The target is prefoldin subunit 3 from Paramuricea clavata.

Target sequence: MATEKAGETTSSQEIIEKKHRGIPEATFLEHVDAFMKTDGSDGAESVLRRLDEQHQKYKFMELNLMAKKQKLQGQIPDLKSTYEMVKLLKEKKEQSRILSTQFLLSDQVYVNASIPPTDKVCLWLGANVMLEYNIDEADKMLSRNLESAKKTLETVENDLGFLKDQYVTTEVNMARVYNWDVKRRQALKAAS

Starting minibinder sequence: SSPFPPFKSSDSNAIMIPVRDERDGELRWYVIYVKGDKVWIFDEDGNLVAEYTAEEFIRMLRSN

Co-folded model of the target and the binder:
């Protein structure tokens, strides 16, 4: 049935509207008069209060997501550097090469040090816990953690974009309801 | 006996690796702490024993 195919197309557009779960969609008030007659029948002050409450919810969600974004933006470069170091240590183990260096022992006294082919490292798990891992396990773990952090950052950035659109739509709706009410009051005054 | 590592960070930017002190040949755990573009190396007592840029440290690992 061709009408069902058209209905499926409409349903696809509706599915696109719910792309970001947990963030309510704000609907643009195209026909303010009709809205104020039905859902807005309790008056402009009540409608503006509800819109302001929704606007504040969006701003709170934005603050939380911005904090998460900032944390990830700081973590990803550090995690990338740590992963590169572990990857290089793994390569040196496979080549059976020793890295030679010098450490400062005390004021102006240096000591020779070496890093042998390393088959184990300790990784920081948080909460003051470091655990020992085989170098191959550490490589895989850091690779997965880095990719997970990058994907999470991408998701947070997409959610922020969607959230910005909803909060701007809410601001526009507030302005439209306010202007509708001003015009309504002016029309009532002129008729008296 | 101080706790290890010398840095306590919730952002998981430290690792420990075994390093040999050539004076006595003993293998000890050292902390490599990465923050921004800097790398600090601490001994097991928490003393700073080396400092690099991240680029310098990675280059050292590659060239050796």
């Amino acid at each position: 049935m061709a009408t069902e195919k058209a209905g499926e197309t409409t349903s696809s557009q509706e599915i696109i509207e719910k792309k970001h779960r947990g963030i309510p969609e704000a609907t643009f008030l195209e026909h303010v008069d009709a809205f104020m007659k039905t859902d807005g029948s309790d008056g402009a002050e009540s409608v503006l209060r509800r819109l302001d409450e929704q606007h504040q919810k969006y701003k709170f969600m934005e603050l939380n997501l911005m904090a998460k974004k900032q944390k990830l933006q700081g973590q990803i470069p550090d995690l990338k550097s740590t992963y590169e170091m572990v990857k290089l240590l793994k390569e040196k183990k496979e080549q059976s090469r020793i890295l030679s260096t010098q450490f400062l022992l005390s004021d102006q006294v240096y000591v020779n040090a070496s890093i042998p082919p390393t088959d184990k490292v300790c990784l920081w798990l948080g909460a003051n816990v470091m655990l020992e891992y085989n170098i191959d396990e550490a490589d895989k773990m850091l690779s997965r953690n880095l990719e997970s952090a990058k994907k999470t950052l991408e998701t947070v950035e997409n959610d922020l974009g969607f959230l910005k659109d909803q909060y701007v739509t809410t601001e526009v709706n507030m302005a439209r309801v306010y202007n509708w009410d001003v015009k309504r009051r002016q029309a009532l005054k002129a008729a008296s | 006996s101080s706790p290890f590592p010398p840095f306590k960070s919730s952002d998981s930017n430290a690792i420990m690796i075994p390093v040999r002190d050539e004076r006595d040949g003993e293998l000890r755990w050292y902390v490599i702490y990465v923050k921004g573009d800097k790398v600090w190396i601490f001994d097991e007592d928490g003393n700073l024993v080396a400092e690099y840029t991240a680029e310098e440290f990675i280059r050292m690992l590659r060239s050796n």

All structures here are predictions, and each verdict on binding comes from scoring a modelled interface, not from experiment.

The first variant changes the binder's tyrosine 30 to leucine and valine 49 to alanine, both of which lie against target Phe103. The pair is predicted to impair binding. Leu30 still reaches the ring, but Ala49 keeps only its backbone hydrogen bond to target Leu104, so thinner cover over Phe103 may be the cost.

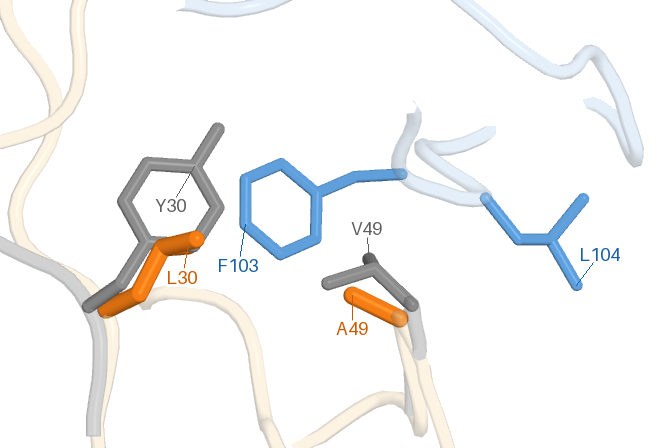
Tyrosine 30 to leucine and valine 49 to alanine near target Phe103 and Leu104, with old side chains gray, new ones orange and target residues blue. Only one of the repeated predictions is pictured each time, with dashes for its possible hydrogen bonds; some don't hold up in repeat predictions, and the text doesn't count them.

The starting design, still the template, next receives lysine 8 to glutamine, tryptophan 29 to leucine and asparagine 64 to serine. Lys8 hardly meets the target, Trp29 covers its Lys120 to Cys122 and Glu132, and Asn64 touches its Lys92, Leu99 and Ser100. Affinity is expected to fall. Leu29 has no lasting contact and Ser64 loses the bond to Ser100; either could contribute.

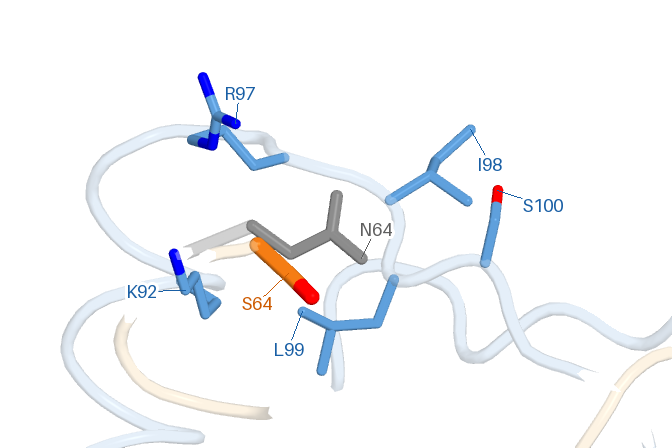
Asparagine 64 to serine, with target Lys92 and Arg97 to Ser100.

Aspartate 11 to leucine and isoleucine 58 to alanine replace a loop residue touching target Gln75 and a helix residue touching target Glu84 and Leu88. The score is essentially unchanged, and the template stays. Both new residues only graze the target, suggesting that the old contacts are dispensable or offset by small gains elsewhere.

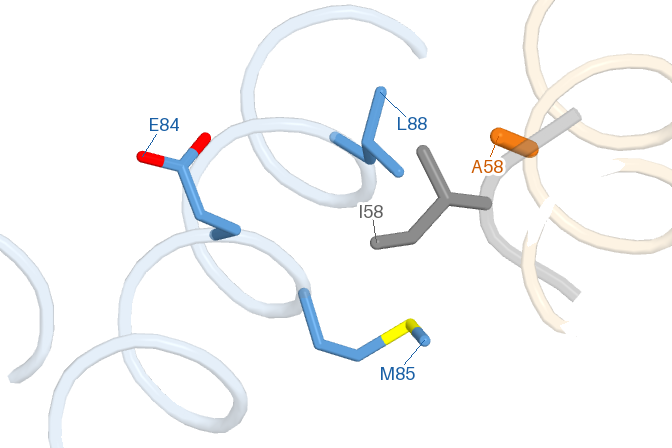
Isoleucine 58 to alanine, with target Glu84, Met85 and Leu88.

Proline 18 rests on target Thr118, and methionine 60 on target Leu99. Mutating them to alanine and serine, respectively, gives a variant that is inferior by the score. Both contacts disappear, probably because the shorter side chains bury less nonpolar surface.

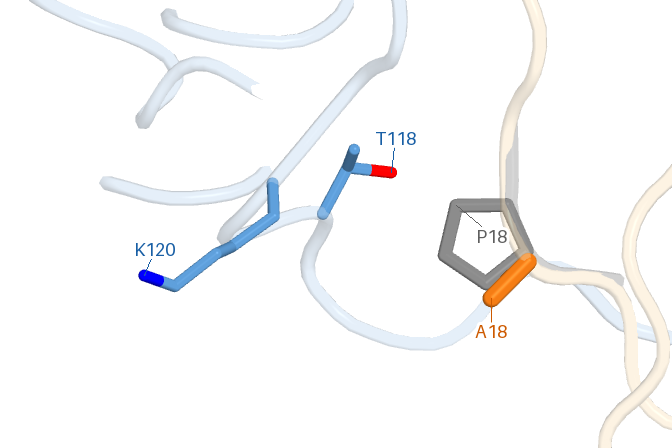
Proline 18 to alanine, with target Thr118 and Lys120.

Serine 12, at the fringe of target Trp124, becomes arginine, alongside tryptophan 29 to aspartate on the second strand and asparagine 64 to tyrosine at the C terminus. This is predicted to impair binding. Arg12 bonds to the backbone of target Leu125 and Tyr64 keeps the old contacts, but Asp29 loses the tryptophan's broad footprint, a plausible cause.

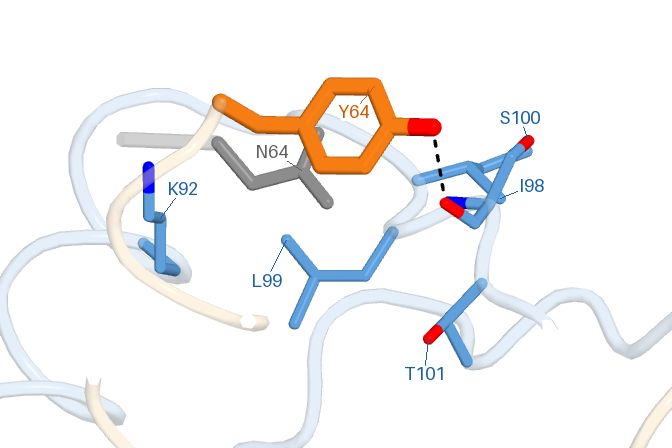
Asparagine 64 to tyrosine, with target Lys92 and Ile98 to Thr101.

Aspartate 11 to asparagine, isoleucine 17 to valine and phenylalanine 57 to tyrosine alter residues touching target Gln75, Ile115 and Met85, respectively. A large reduction in affinity is expected. Val17 scarcely reaches its hydrophobic neighbours, and Tyr57 stays on Met85 but brings a hydroxyl to a nonpolar spot. Both may matter, though such modest contact changes hardly explain the size of the drop.

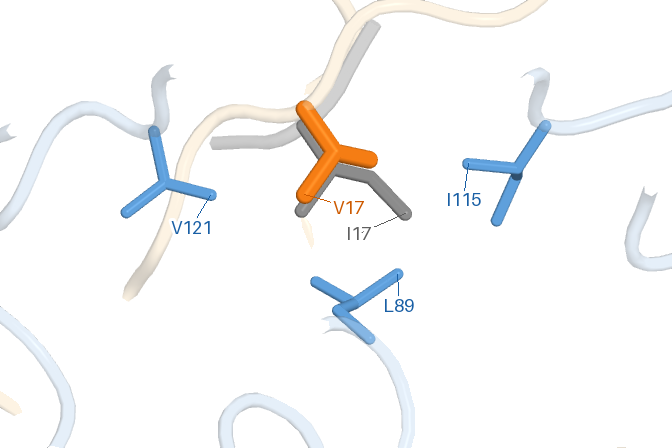
Isoleucine 17 to valine, with target Leu89, Ile115 and Val121.

Glutamate 22, which lies along target Asn112 and Ala113 and hydrogen-bonds to Ser114, becomes valine. With it come lysine 8 to arginine and leucine 48 to valine, both peripheral. The variant is inferior by the score. Val22 retains the backbone bond to Asn112 but loses Ala113 and Ser114, the likeliest cause, since valine is short and has no polar tip.

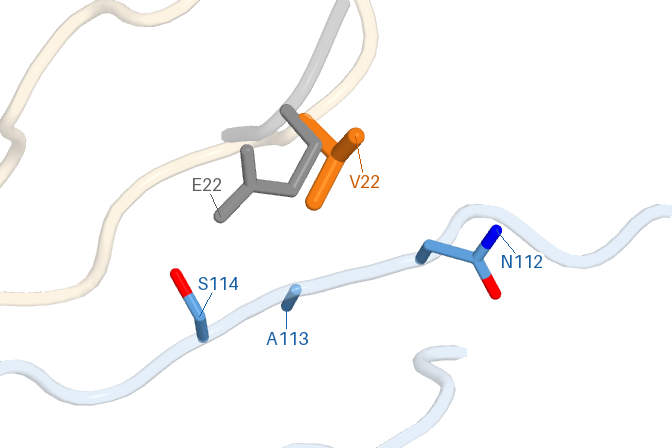
Glutamate 22 to valine, with target Asn112, Ala113 and Ser114.

Another variant combines methionine 16 to tyrosine, isoleucine 17 to methionine and valine 49 to leucine. These strand residues touch target Cys122 and Met130, Ile115, and Phe103, respectively. Binding is predicted to be severely impaired. The model finds no reliable placement for the binder, so crowding where the strands pair is only a conjecture.

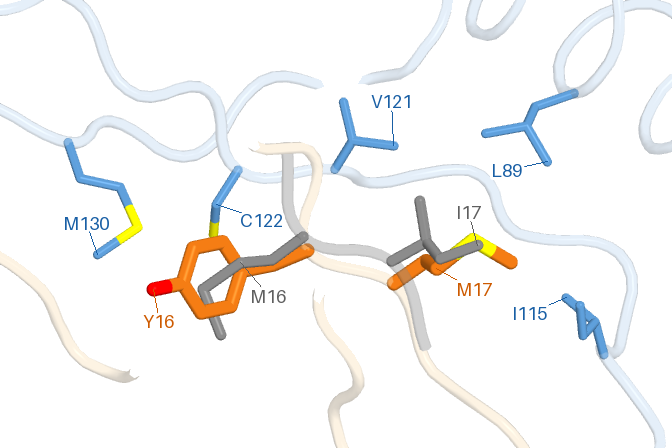
Methionine 16 to tyrosine and isoleucine 17 to methionine, with target Leu89, Ile115, Val121, Cys122 and Met130.

Asparagine 13 to histidine, arginine 20 to proline and leucine 27 to isoleucine affect contacts with target Asp78, Ser114 and Pro116, in that order. The result is far inferior by the score, and its docking is uncertain. Proline is the chief suspect, as it lacks the amide hydrogen used in strand pairing and Arg20 meets Ser114 backbone to backbone.

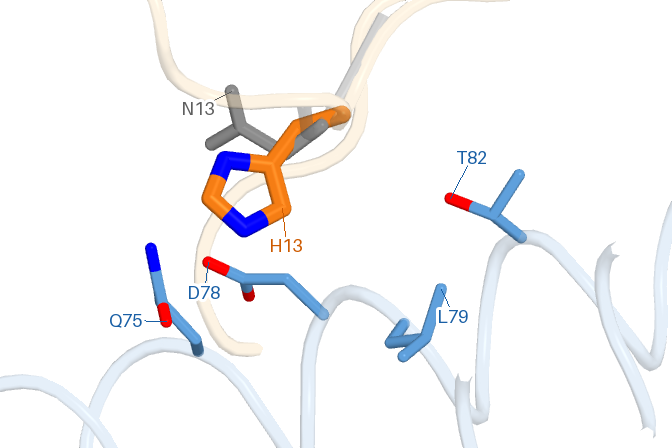
Asparagine 13 to histidine, with target Gln75, Asp78, Leu79 and Thr82.

Glutamate 22 to aspartate shortens the side chain that bonds to target Ser114, and valine 34 to alanine shortens one lying on target Asp78 and Met85. Together they are expected to reduce affinity sharply. Asp22 bonds to target Asn112 but misses Ala113 and Ser114, while Ala34 only brushes the target's helix. Reach may matter at both positions.

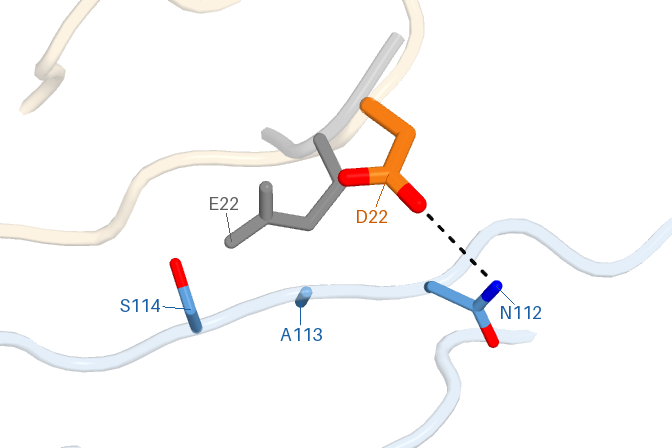
Glutamate 22 to aspartate, with target Asn112, Ala113 and Ser114.

Arginine 20 to leucine and valine 49 to glycine change residues paired with target Ser114 and Leu104, while asparagine 64 to tyrosine revisits the site by target Leu99. The predicted impairment is large. Both backbone pairings survive, but Gly49 no longer covers target Phe103. That loss, with glycine's flexibility in a strand, could be responsible, although the other mutations cannot be excluded.

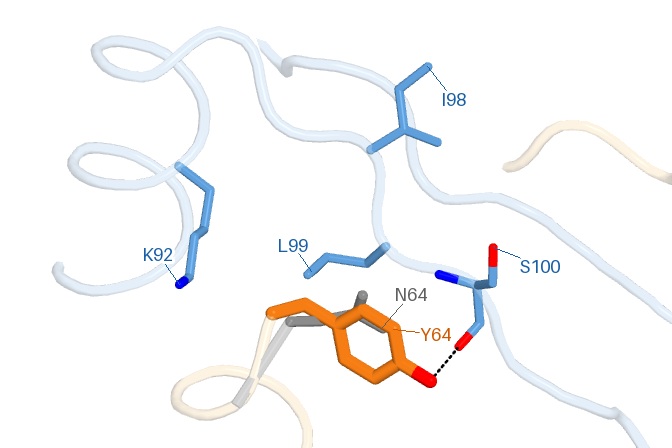
Asparagine 64 to tyrosine, with target Lys92, Ile98, Leu99 and Ser100.

Asparagine 13 to phenylalanine, isoleucine 15 to valine and valine 34 to phenylalanine replace residues touching target Asp78, Leu123, and both Asp78 and Met85, respectively. The combination is predicted to improve binding and becomes the template. Phe13 spans target Gln75, Asp78, Leu79 and Leu125, Val15 meets Val86, Val121 and Leu123, and Phe34 lies on Ser81, Thr82 and Met85. The three probably fill the space between the target's helix and strand more fully, though their shares cannot be separated.

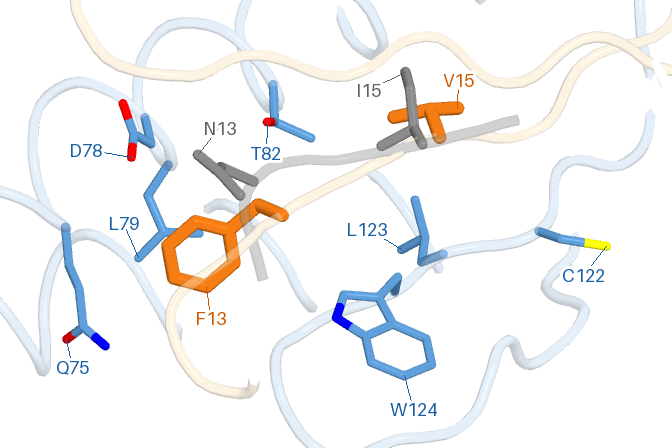
Asparagine 13 to phenylalanine and isoleucine 15 to valine, with target Gln75, Asp78, Leu79, Thr82 and Cys122 to Trp124.

On this template, valine 15 returns to isoleucine, with proline 18 to lysine and valine 19 to tryptophan. The old residues touch target Val86, Val121 and Leu123; Thr118; and Phe103 and Ile115, respectively. Affinity is expected to drop steeply. Ile15 shifts toward target Thr82 and Met85, Lys18 loses Thr118, and Trp19 extends to Thr101. The added bulk may overfill a snug hydrophobic seam.

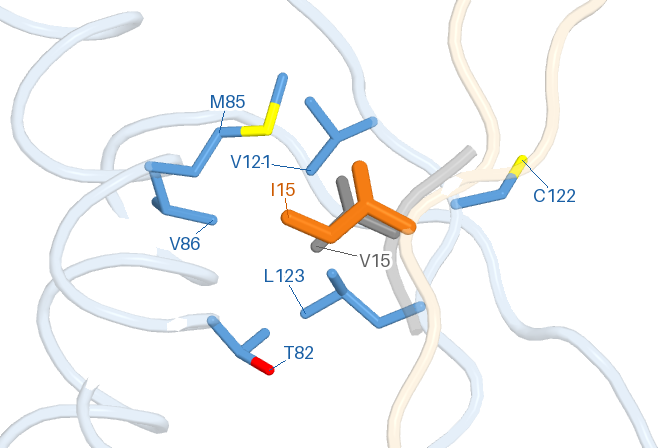
Valine 15 to isoleucine, with target Thr82, Met85, Val86 and Val121 to Leu123.

Alanine 14, whose backbone pairs with target Trp124, becomes leucine, and isoleucine 58, now on target Glu84, Met85 and Leu88, becomes tyrosine. Predicted binding is about the same, so neither is kept. Leu14 adds packing on target Trp124 and Met130, and Tyr58 bonds to the target helix's backbone, but losses elsewhere may cancel these gains.

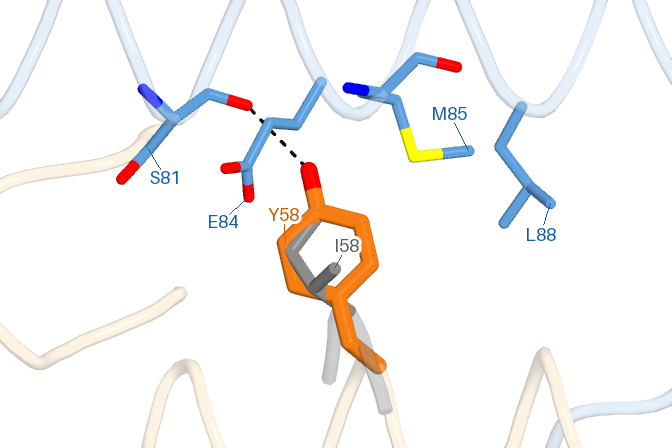
Isoleucine 58 to tyrosine, with target Ser81, Glu84, Met85 and Leu88.

Serine 9 to arginine, isoleucine 58 to glycine and asparagine 64 to isoleucine change residues near target Trp124, Met85 and Ser100, respectively. By the score, this variant is greatly inferior. Arg9 engages Trp124, but Gly58 loses contact, Ile64 cannot hydrogen-bond through its side chain, and binder Arg62 loses its salt bridge to target Glu84. Since alanine was tolerated at 58 earlier, glycine may harm by loosening the helix.

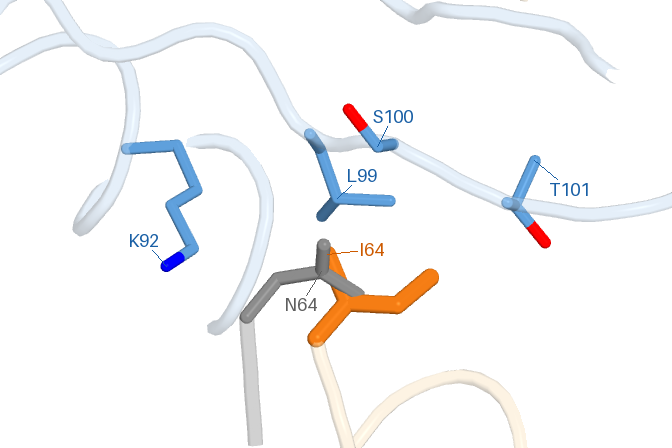
Asparagine 64 to isoleucine, with target Lys92, Leu99, Ser100 and Thr101.

Serine 12 to glutamate, phenylalanine 34 to glycine and arginine 62 to glutamine alter residues that bond to target Trp124, cover Ser81, Thr82 and Met85, and pair with Glu84, respectively. They are predicted to impair binding. The binder shifts, the salt bridge goes, and Glu12 bonds through its backbone to target Asp78. Binder Phe13 moves onto the patch Phe34 vacates, suggesting that this surface favors aromatic cover.

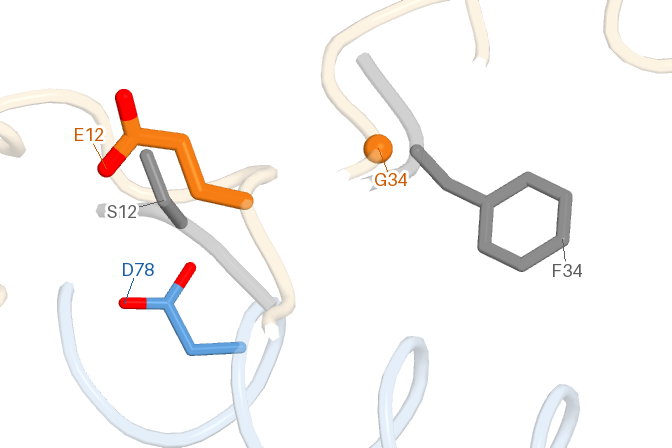
Serine 12 to glutamate and phenylalanine 34 to glycine near target Asp78, with the old binder laid onto the new pose.

Isoleucine 58 to valine trims a contact with the target's helix, and asparagine 64 to aspartate puts a charge beside target Leu99 and Ser100. The pair is expected to reduce affinity. Val58 loses touch, and Asp64 trades its old contacts for a salt bridge to target Lys92. Given the earlier tolerance of alanine at 58, that trade is the likelier cost.

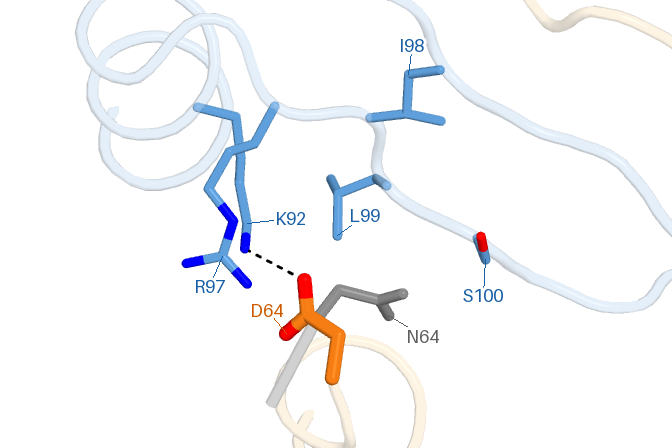
Asparagine 64 to aspartate, with target Lys92 and Arg97 to Ser100.

Serine 12 to glycine changes the loop residue bonded to target Trp124, and asparagine 64 to glutamine lengthens the amide at target Leu99 and Ser100. The variant is superior by the score and becomes the template. Gly12 gives up its bond, while binder Phe13 gains target Thr82. Gln64 keeps the old contacts and adds backbone bonds to target Lys92 and Arg97, but inferior variants made those too, so the contacts do not settle the cause.

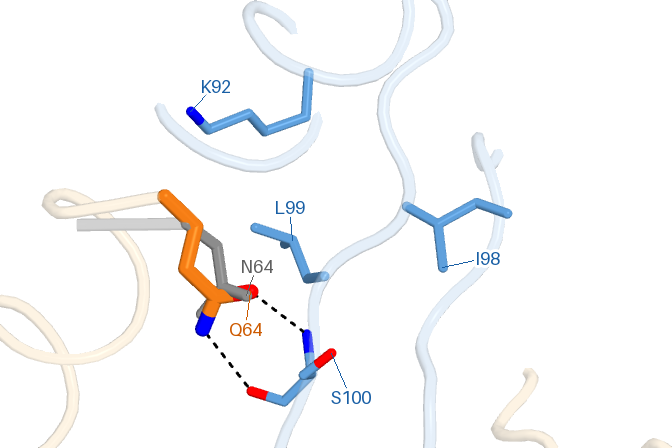
Asparagine 64 to glutamine, with target Lys92, Ile98, Leu99 and Ser100.

This is the best design overall, carrying Gly12, Phe13, Val15, Phe34 and Gln64. Its interface is modelled with confidence, and it is predicted to bind far better than the start.

Final sequence: SSPFPPFKSSDGFAVMIPVRDERDGELRWYVIYFKGDKVWIFDEDGNLVAEYTAEEFIRMLRSQ

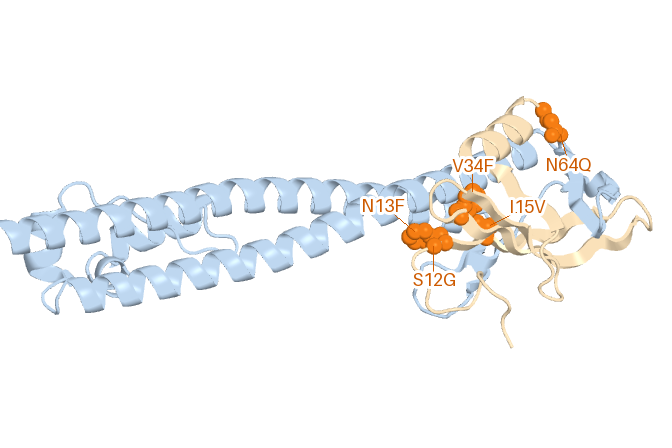
The whole final complex, with the target pale blue, the binder pale orange and the side chains that differ from the start as orange spheres.

For this target, the predictions favor a binder that pairs backbones with Trp124, Cys122, Ser114, Asn112 and Leu104, through binder positions 14, 16, 20, 22 and 49, and fills the adjoining surface with well-fitted hydrophobic groups. Aromatics at 13 and 34 suit the target's helix from Gln75 to Met85, with compact branched residues at 15, 17 and 19 beside its strands. Valine at 49 and tyrosine at 30 cover target Phe103, glutamate at 22 reaches target Ser114, and a neutral amide at 64 sits well by target Leu99 and Ser100. Position 58 appears more permissive.

The predictions disfavor proline at 20, glycine at 34, 49 or 58, shorter residues at 22, replacement of Pro18 or Trp29, and extra bulk at 16 or 19. Because every variant combines mutations, these preferences are inferences, and added contacts alone do not ensure better predicted binding.